An antibody Fv and its variants against a Streptomyces PucR family transcriptional regulator

The starting design was an antibody Fv of 223 residues, made up of a heavy-chain (HC) and a light-chain (LC) variable domain. It sat across helices and loops of its target, a PucR family transcriptional regulator from Streptomyces. All structures and outcomes described here were predicted by computation, and none was tested in the laboratory.

Target sequence, possibly a single domain of the protein: MSPIVPSLPPHLVQLGFDYVLAVEAGDDATVARLAPEVEQLPGLLPGIAELIVFPVTALSDDTDPCADSFVLDEVGVIYLMAIREWATHAPAAAAPGIARTVAHFVGQVLADAPTDVVRALQALRDERVARARSVVENVVALHR

Starting design: VH: QVQLQESGPGLVKPSETLSLTCTVSGFSIRSIELHWVRQAPGKGLEWLGVISHNGKTNYNTPFTSRLTISVDTSKNQFSLKLSSVTAADTAVYYCARDRAEAFDHWGQGTLVTVSS VL: EIVLTQSPDFQSVTPKEKVTITCRASQSVGFLLHWYQQKPDQSPKLLIKHYYVLASGIPSRFSGSGSGTDFTLTINSLEAEDAATYYCQQGYDNPVTFGQGTKLEIK

The predicted pose of the binder on its target:
Amino acid sequence: MSPIVPSLPPHLVQLGFDYVLAVEAGDDATVARLAPEVEQLPGLLPGIAELIVFPVTALSDDTDPCADSFVLDEVGVIYLMAIREWATHAPAAAAPGIARTVAHFVGQVLADAPTDVVRALQALRDERVARARSVVENVVALHR
Amino acid sequence: QVQLQESGPGLVKPSETLSLTCTVSGFSIRSIELHWVRQAPGKGLEWLGVISHNGKTNYNTPFTSRLTISVDTSKNQFSLKLSSVTAADTAVYYCARDRAEAFDHWGQGTLVTVSS
Amino acid sequence: EIVLTQSPDFQSVTPKEKVTITCRASQSVGFLLHWYQQKPDQSPKLLIKHYYVLASGIPSRFSGSGSGTDFTLTINSLEAEDAATYYCQQGYDNPVTFGQGTKLEIK
Repeated sequence: MSPIVPSLPPHLVQLGFDYVLAVEAGDDATVARLAPEVEQLPGLLPGIAELIVFPVTALSDDTDPCADSFVLDEVGVIYLMAIREWATHAPAAAAPGIARTVAHFVGQVLADAPTDVVRALQALRDERVARARSVVENVVALHR
Repeated sequence: QVQLQESGPGLVKPSETLSLTCTVSGFSIRSIELHWVRQAPGKGLEWLGVISHNGKTNYNTPFTSRLTISVDTSKNQFSLKLSSVTAADTAVYYCARDRAEAFDHWGQGTLVTVSS
Repeated sequence: EIVLTQSPDFQSVTPKEKVTITCRASQSVGFLLHWYQQKPDQSPKLLIKHYYVLASGIPSRFSGSGSGTDFTLTINSLEAEDAATYYCQQGYDNPVTFGQGTKLEIK
């Protein structure tokens, strides 16, 4: 399976994950601080959801996928479609609800225990930001 | 390991029925949707239709009166029948596996020529 | 039905240069836009799924970007084996549709 390469710049990957983390942790002060920038970017939280969902669902190139793998892929597509439609058409104030829904996916699908959701999100954030930075460094190298 | 292979007659007479088979291996057909796509010589790709594991089909509008797609799970085979063919139906016919709304594996294609 | 319009139809390019191909959808397709590479006498090959995710085994010189209706395939340093026809495809709504194709040739 190829590693996922974010389409968002590193600072937006960081912003989006930090917002989801703040919502999941109940850190109202951080939510309020980040909200103005997040609310002006309706594609941000859908993009974060993609970075979480794509690697664990429809992106496997396994040679003998089981039936449950295909079902998870289709549910993942439906979930991401719903998130994007919600973010596109709802008022900006929907952003906390969208973030909670993204964190809930992590809790139900990725976390080993319910109490590990924050830790899982932090690990995902750090890996995805590092990947996004690597893309930027490679583009700069190509233009030298 | 994942393989799709189209087979059938390469020559079909006008007004007759084009009949093709896609044989699949390396994955369970119970979990997938299989699509048929064709490409006229020198032209682009044209979607014909899809069949899901439960036998439900969806056909591209121009073909709804002429196209039948079916599945035989005991043989790991999908079938395409296109009736009342003309020279405009001359094309390479592909079967393709749908995974998460993308076609991740394609057969090698089989050319069908419609000629008197 | 959702129409996908690619640009350009044809491009002759020098090795190691950057190539950009666009695909415009007549209405939003969300993230369900995919790219295929087809070499002469071969089947299409999935190159990029979900507008930016590289398929397994695809070199990192390929990348995808876009949003809703406007999508771009980029080859950051063209190699000779990249001479092919490229198609975009939407899976958002039936009927499934493809762009008309973009043929790349090497100068």

Numbering runs sequentially along each chain and follows no antibody convention. Binder residues are marked HC or LC, and unmarked residues belong to the target.

On the HC side, HC S31, HC I32, HC R97 and HC R99 gathered around F70. HC R99 also formed a salt bridge with D73, while the acidic HC D98 and HC E101 lay near E74. The LC contributed mostly aromatic rings. LC F31 rested on a hydrophobic patch of F54, V77, L80 and M81, LC Y51 hydrogen-bonded to E50, and LC Y52 lay against F54 and the loop from I4 to S7.

Step 1. The swap of R to H at HC position 99 was predicted to be a large regression from the starting design. In CDR-H3, the arginine had paired with D73, leaned on F70 and hydrogen-bonded to the backbone of S60. Histidine is shorter and mostly uncharged, so it probably could not sustain this arrangement, although the variant could not be placed reliably enough to tell.

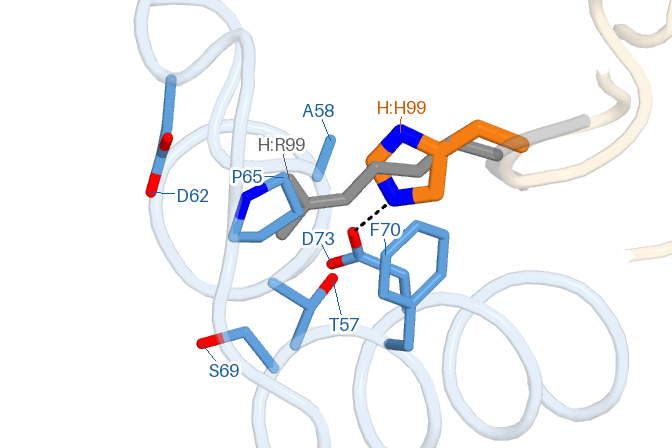
R to H at HC position 99, with the old side chain in gray, the new one in orange and target residues, including D62, F70 and D73, in blue. Only one of the repeated predictions is pictured each time, with dashes for its possible hydrogen bonds; the description keeps to bonds found in a majority of the models.

Step 2. In the variant with I in place of R at HC position 99, the modelled interaction with the target was greatly weakened. Again no dependable pose emerged. A branched hydrocarbon offers neither a charge for D73 nor a side-chain hydrogen bond, which suggested that hydrophobic bulk could not stand in for arginine. The starting design remained the working design.

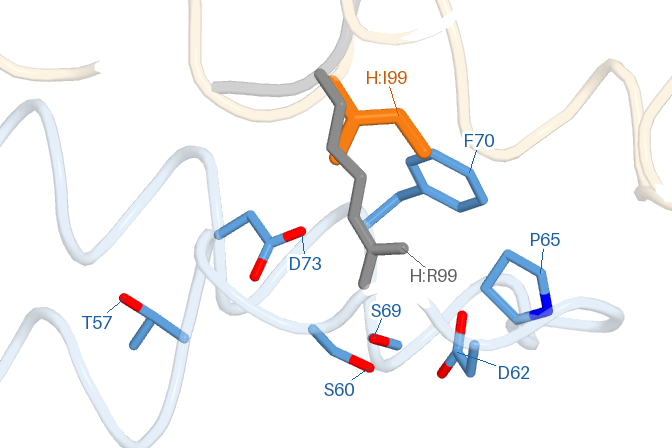
R to I at HC position 99, with the variant laid onto the earlier design's pose beside S60, F70 and D73.

Step 3. With E to R at HC position 101, the predicted affinity for the target rose. The glutamate in CDR-H3 had held a negative charge close to E74, whereas the arginine formed a salt bridge with that residue and lay against V77. The close approach of HC D98 to E74 also disappeared. Turning repulsion into attraction was the likely source of the gain, and the swap entered the working design.

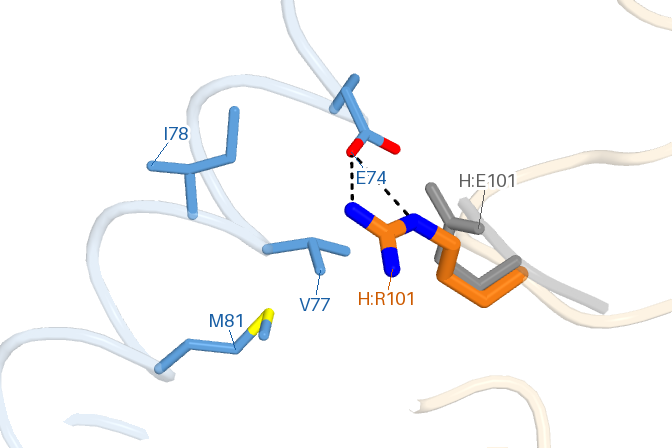
E to R at HC position 101, shown with E74, V77, I78 and M81.

Step 4. As far as predicted binding went, R to G at HC position 30 was neutral. Neither residue made a lasting contact with the target from this CDR-H1 site, which probably explained why a whole side chain could be spared. LC Y52 lost its contact with P6 at no evident cost. The swap was not retained.

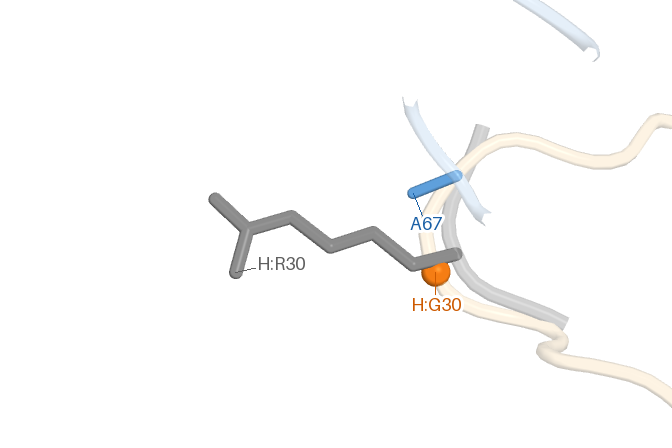
R to G at HC position 30, shown with A67.

Step 5. The models suggested that S to L at LC position 56 left affinity about where it was. The CDR-L2 serine had touched D61 and hydrogen-bonded to it, while the leucine only grazed S2. That hydrogen bond was apparently worth little, perhaps because water could serve either partner as well. The working design kept its serine.

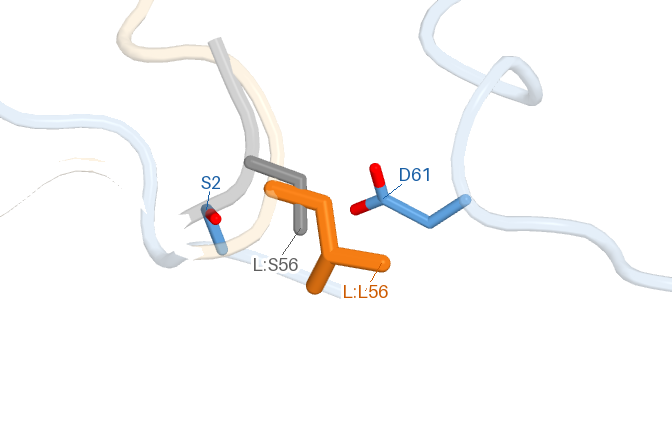
S to L at LC position 56, shown with the target's S2 and D61.

Step 6. Against the target, S to M at HC position 28 together with F to W at LC position 31 made for a far worse predicted binder. HC S28 had only brushed D64, whereas LC F31 had been seated among F54, V77, L80 and M81. The larger indole may have overfilled that patch, but with two simultaneous swaps and no trustworthy pose, the loss could not be assigned to either. Both were set aside.

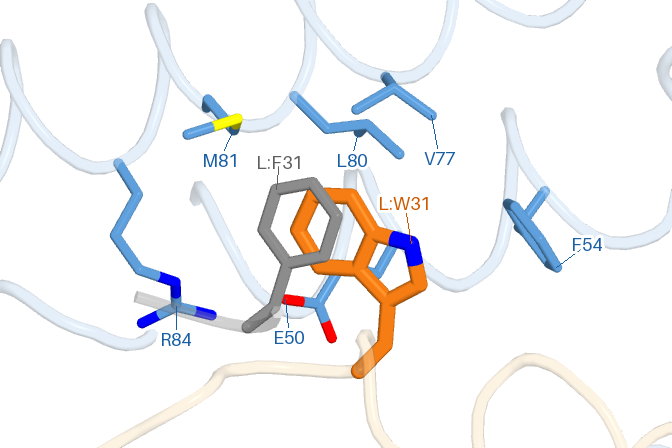
F to W at LC position 31, shown with target residues including F54, V77, L80 and M81.

Step 7. The swap of Y to S at LC position 52 was computed to be a regression from the working design. The CDR-L2 tyrosine had spread its ring across V5, P6, S7 and F54, and serine kept only glancing contact with V5 and F54. A small polar side chain seemed unable to cover this largely nonpolar surface, where a loop met a helix, and the tyrosine stayed.

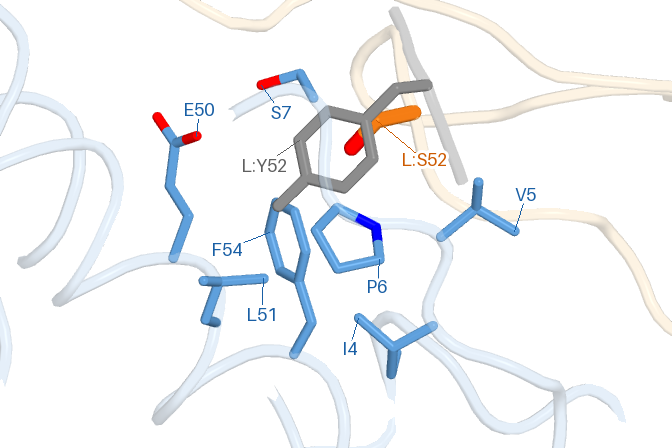
Y to S at LC position 52, shown with the target's I4 to S7 loop, E50, L51 and F54.

Step 8. In the variant carrying G to Q at LC position 30, the predicted interaction was strengthened. The CDR-L1 glycine had scarcely reached R84. Glutamine extended along M81 and R84 and formed hydrogen bonds with the backbone of M81 and with E85. A long side chain with a polar tip appeared to suit this helical surface, where hydrophobic residues gave way to charged ones. The swap was carried forward.

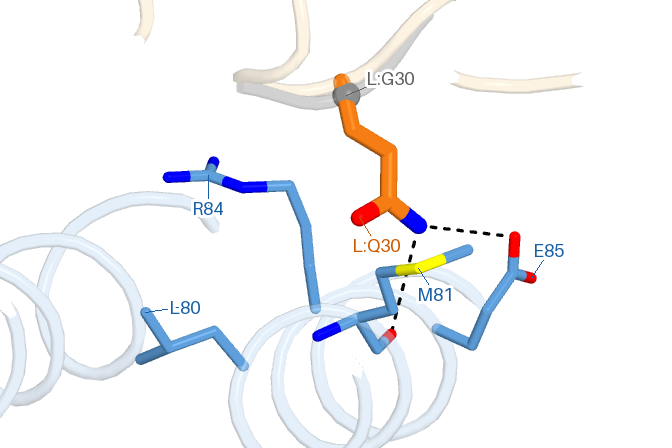
G to Q at LC position 30, shown with L80, M81, R84 and E85.

Step 9. With R to F at HC position 99, the computed affinity fell. In the working design, the arginine had contacted P65, F70 and D73 and formed a salt bridge with the last. Phenylalanine still touched P65 and D73 but lost both F70 and the salt bridge, and LC V53 parted from I4. As with histidine and isoleucine, the result pointed to a need for a long, positively charged side chain, and the arginine remained.

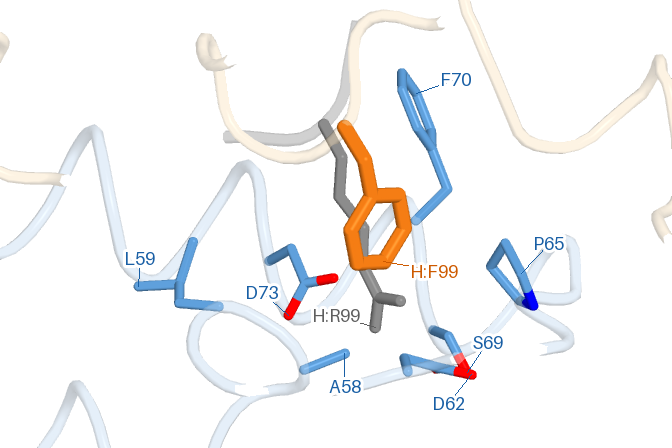
R to F at HC position 99, shown with target residues including P65, F70 and D73.

Step 10. For modelled binding to the target, S to T at HC position 31 was neutral. The CDR-H1 serine by then lay against A67, and threonine kept that contact while also reaching F70. Its extra methyl group was evidently accommodated, but may have buried too little surface to matter. The swap was not adopted.

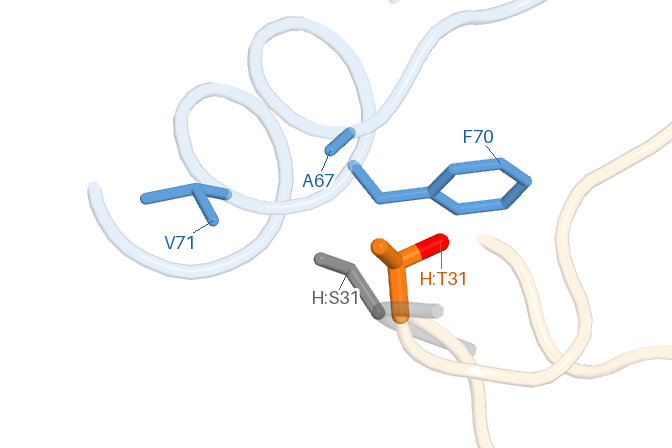
S to T at HC position 31, shown with A67, F70 and V71.

Step 11. It would seem that Y to A at LC position 51 left predicted affinity much as it was. Alanine gave up the tyrosine's hydrogen bond and close contact with E50. In their place, LC Y52 hydrogen-bonded to E50 and LC F31 came against it, although HC R99 lost P65 and LC Y52 lost P6. The neighbouring rings may thus have compensated for the missing one. The working design was unchanged.

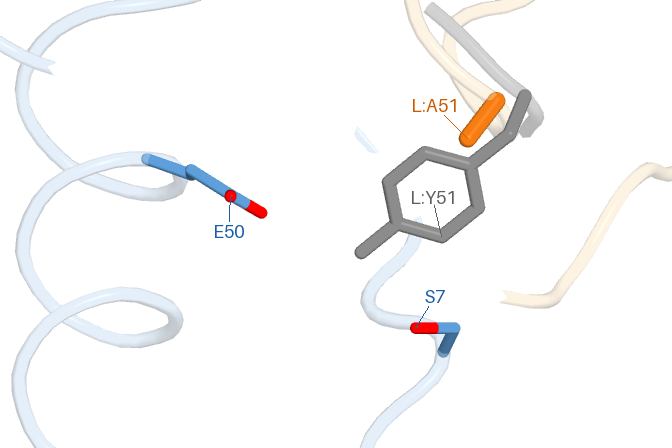
Y to A at LC position 51, shown with the target's S7 and E50.

Step 12. Together, D to I at HC position 98 and Q to Y at LC position 30 made for a better predicted binder. HC I98, like the aspartate before it, only skimmed F70, but the swap removed a negative charge from a loop facing acidic residues. LC Y30 lay against M81 and E85 and kept a hydrogen bond to E85, giving up R84 and the bond to the M81 backbone. Elsewhere, HC A100 gained contact and a backbone hydrogen bond with D73, and HC S31 reached C66, while HC R99 lost P65 and LC L32 lost M81. Either a better-seated CDR-H3 or the broad tyrosine ring could have been responsible, since neither swap was examined alone. Both joined the working design.

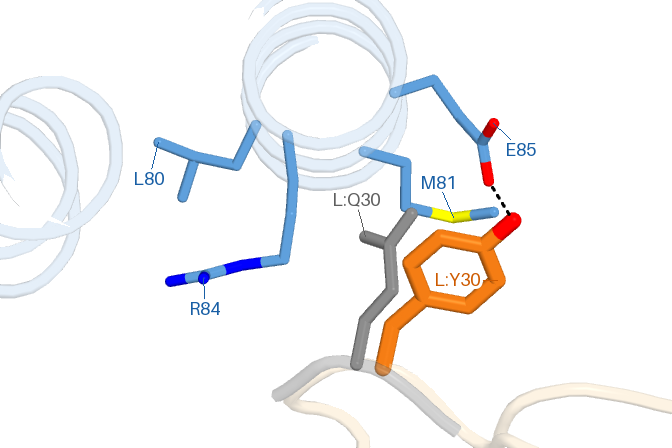
Q to Y at LC position 30, shown with L80, M81, R84 and E85.

Step 13. The swap of I to L at HC position 32 brought no appreciable predicted change from the working design. The CDR-H1 isoleucine had rested on F70, which leucine met only lightly. The two are equal in size and similarly hydrophobic, and the looser fit seemed to be tolerated. Isoleucine was kept.

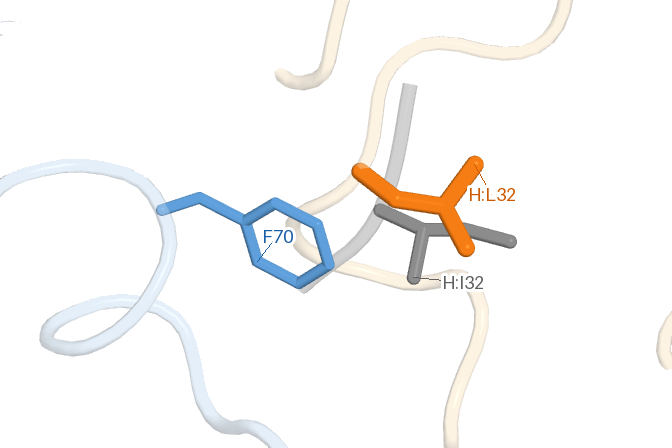
I to L at HC position 32, shown with F70.

Step 14. In the variant with F to Y at LC position 31, the computed interaction was weakened. The ring still met F54, V77 and L80 but no longer M81. The added hydroxyl probably suited this nonpolar patch poorly, since it takes up room and is costly to strip of water. Phenylalanine stayed in the working design.

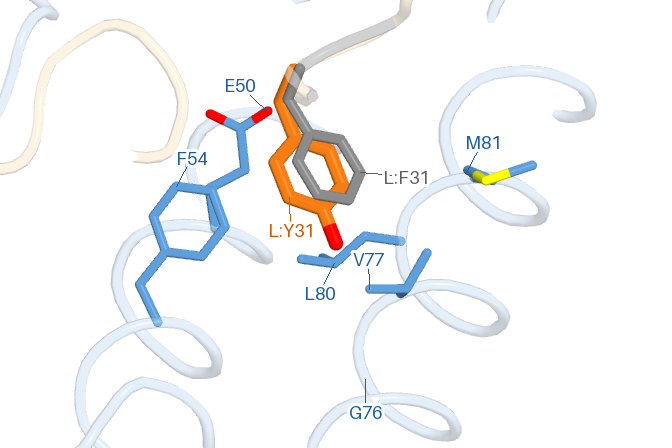
F to Y at LC position 31, shown with target residues including F54, V77, L80 and M81.

Step 15. With Y to F at LC position 92, the expected affinity stayed about where it was. Both rings reached M81 from CDR-L3, implying that the hydroxyl contributed little. The backbone hydrogen bond from HC A100 to D73 was lost without apparent penalty, which cautioned against crediting that bond with the gain in step 12. The swap was not carried forward.

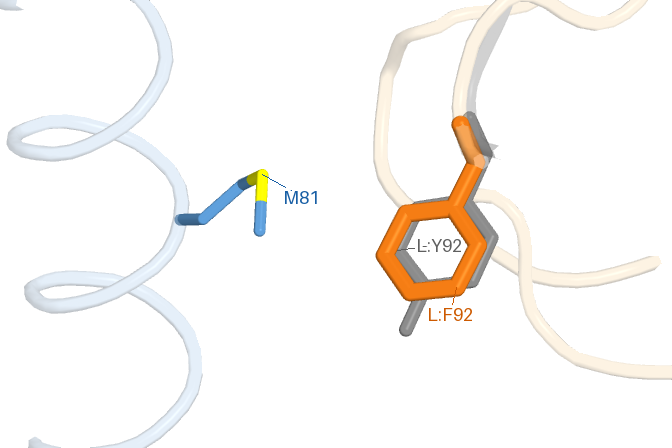
Y to F at LC position 92, shown with M81.

Step 16. As far as predicted binding went, A to H at HC position 100 was strongly detrimental. The CDR-H3 alanine had fitted against A58 and D73, with its backbone bonded to D73. Histidine touched both residues as well as T57, and hydrogen-bonded to D73 and the T57 backbone, so its own contacts did not explain the result. However, HC S31 lost F70, HC R101 lost V77 and LC F31 lost M81, while LC Y52 gained V5. The bulkier residue may have wedged the binder out of its seat, and the alanine was retained.

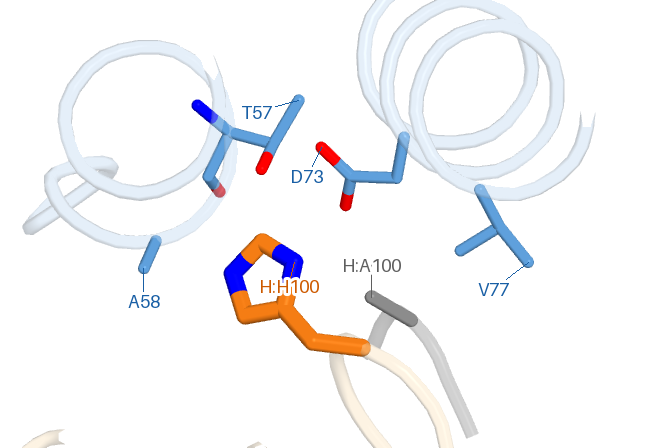
A to H at HC position 100, shown with T57, A58, D73 and V77.

The best design of the series was therefore that of step 12. It differed from the start by D to I at HC position 98, E to R at HC position 101 and G to Y at LC position 30. It was predicted to be a far better binder than the starting design, and its interface was modelled with confidence.

Final design: VH: QVQLQESGPGLVKPSETLSLTCTVSGFSIRSIELHWVRQAPGKGLEWLGVISHNGKTNYNTPFTSRLTISVDTSKNQFSLKLSSVTAADTAVYYCARIRARAFDHWGQGTLVTVSS VL: EIVLTQSPDFQSVTPKEKVTITCRASQSVYFLLHWYQQKPDQSPKLLIKHYYVLASGIPSRFSGSGSGTDFTLTINSLEAEDAATYYCQQGYDNPVTFGQGTKLEIK

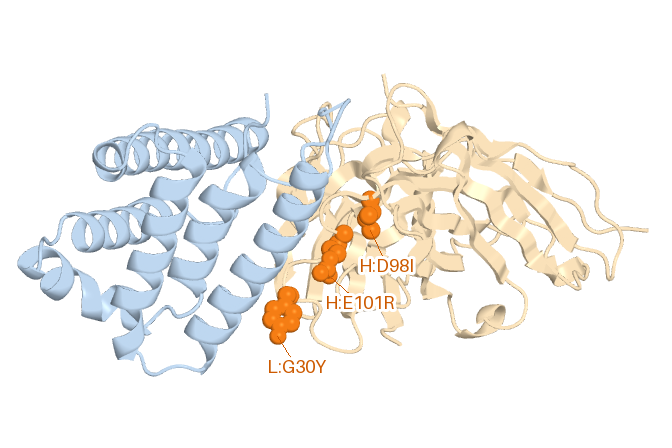
The whole final complex, with the target in pale blue, the binder in pale orange and the side chains that differ from the start as orange spheres.

Taken together, the predictions favored a positively charged CDR-H3 facing the target's acidic residues. In the final model, HC R99 paired with D62 and D73, HC R101 paired with E74, and the small HC A100 fitted between them. On the LC, the predictions favored phenylalanine at position 31 for the patch of F54, V77, L80 and M81, and a broad ring at position 52 for F54 and the N-terminal loop. LC position 30 did best with a side chain able to lie along M81 and hydrogen-bond to E85, although tyrosine there was supported only in combination with HC I98. HC positions 30, 31 and 32 and LC positions 51, 56 and 92 tolerated the swaps tried, without benefit. The changes to avoid, on this modelled evidence, were replacing HC R99, placing an acid beside E74, adding bulk at HC position 100, adding a hydroxyl to LC F31 and shrinking LC Y52.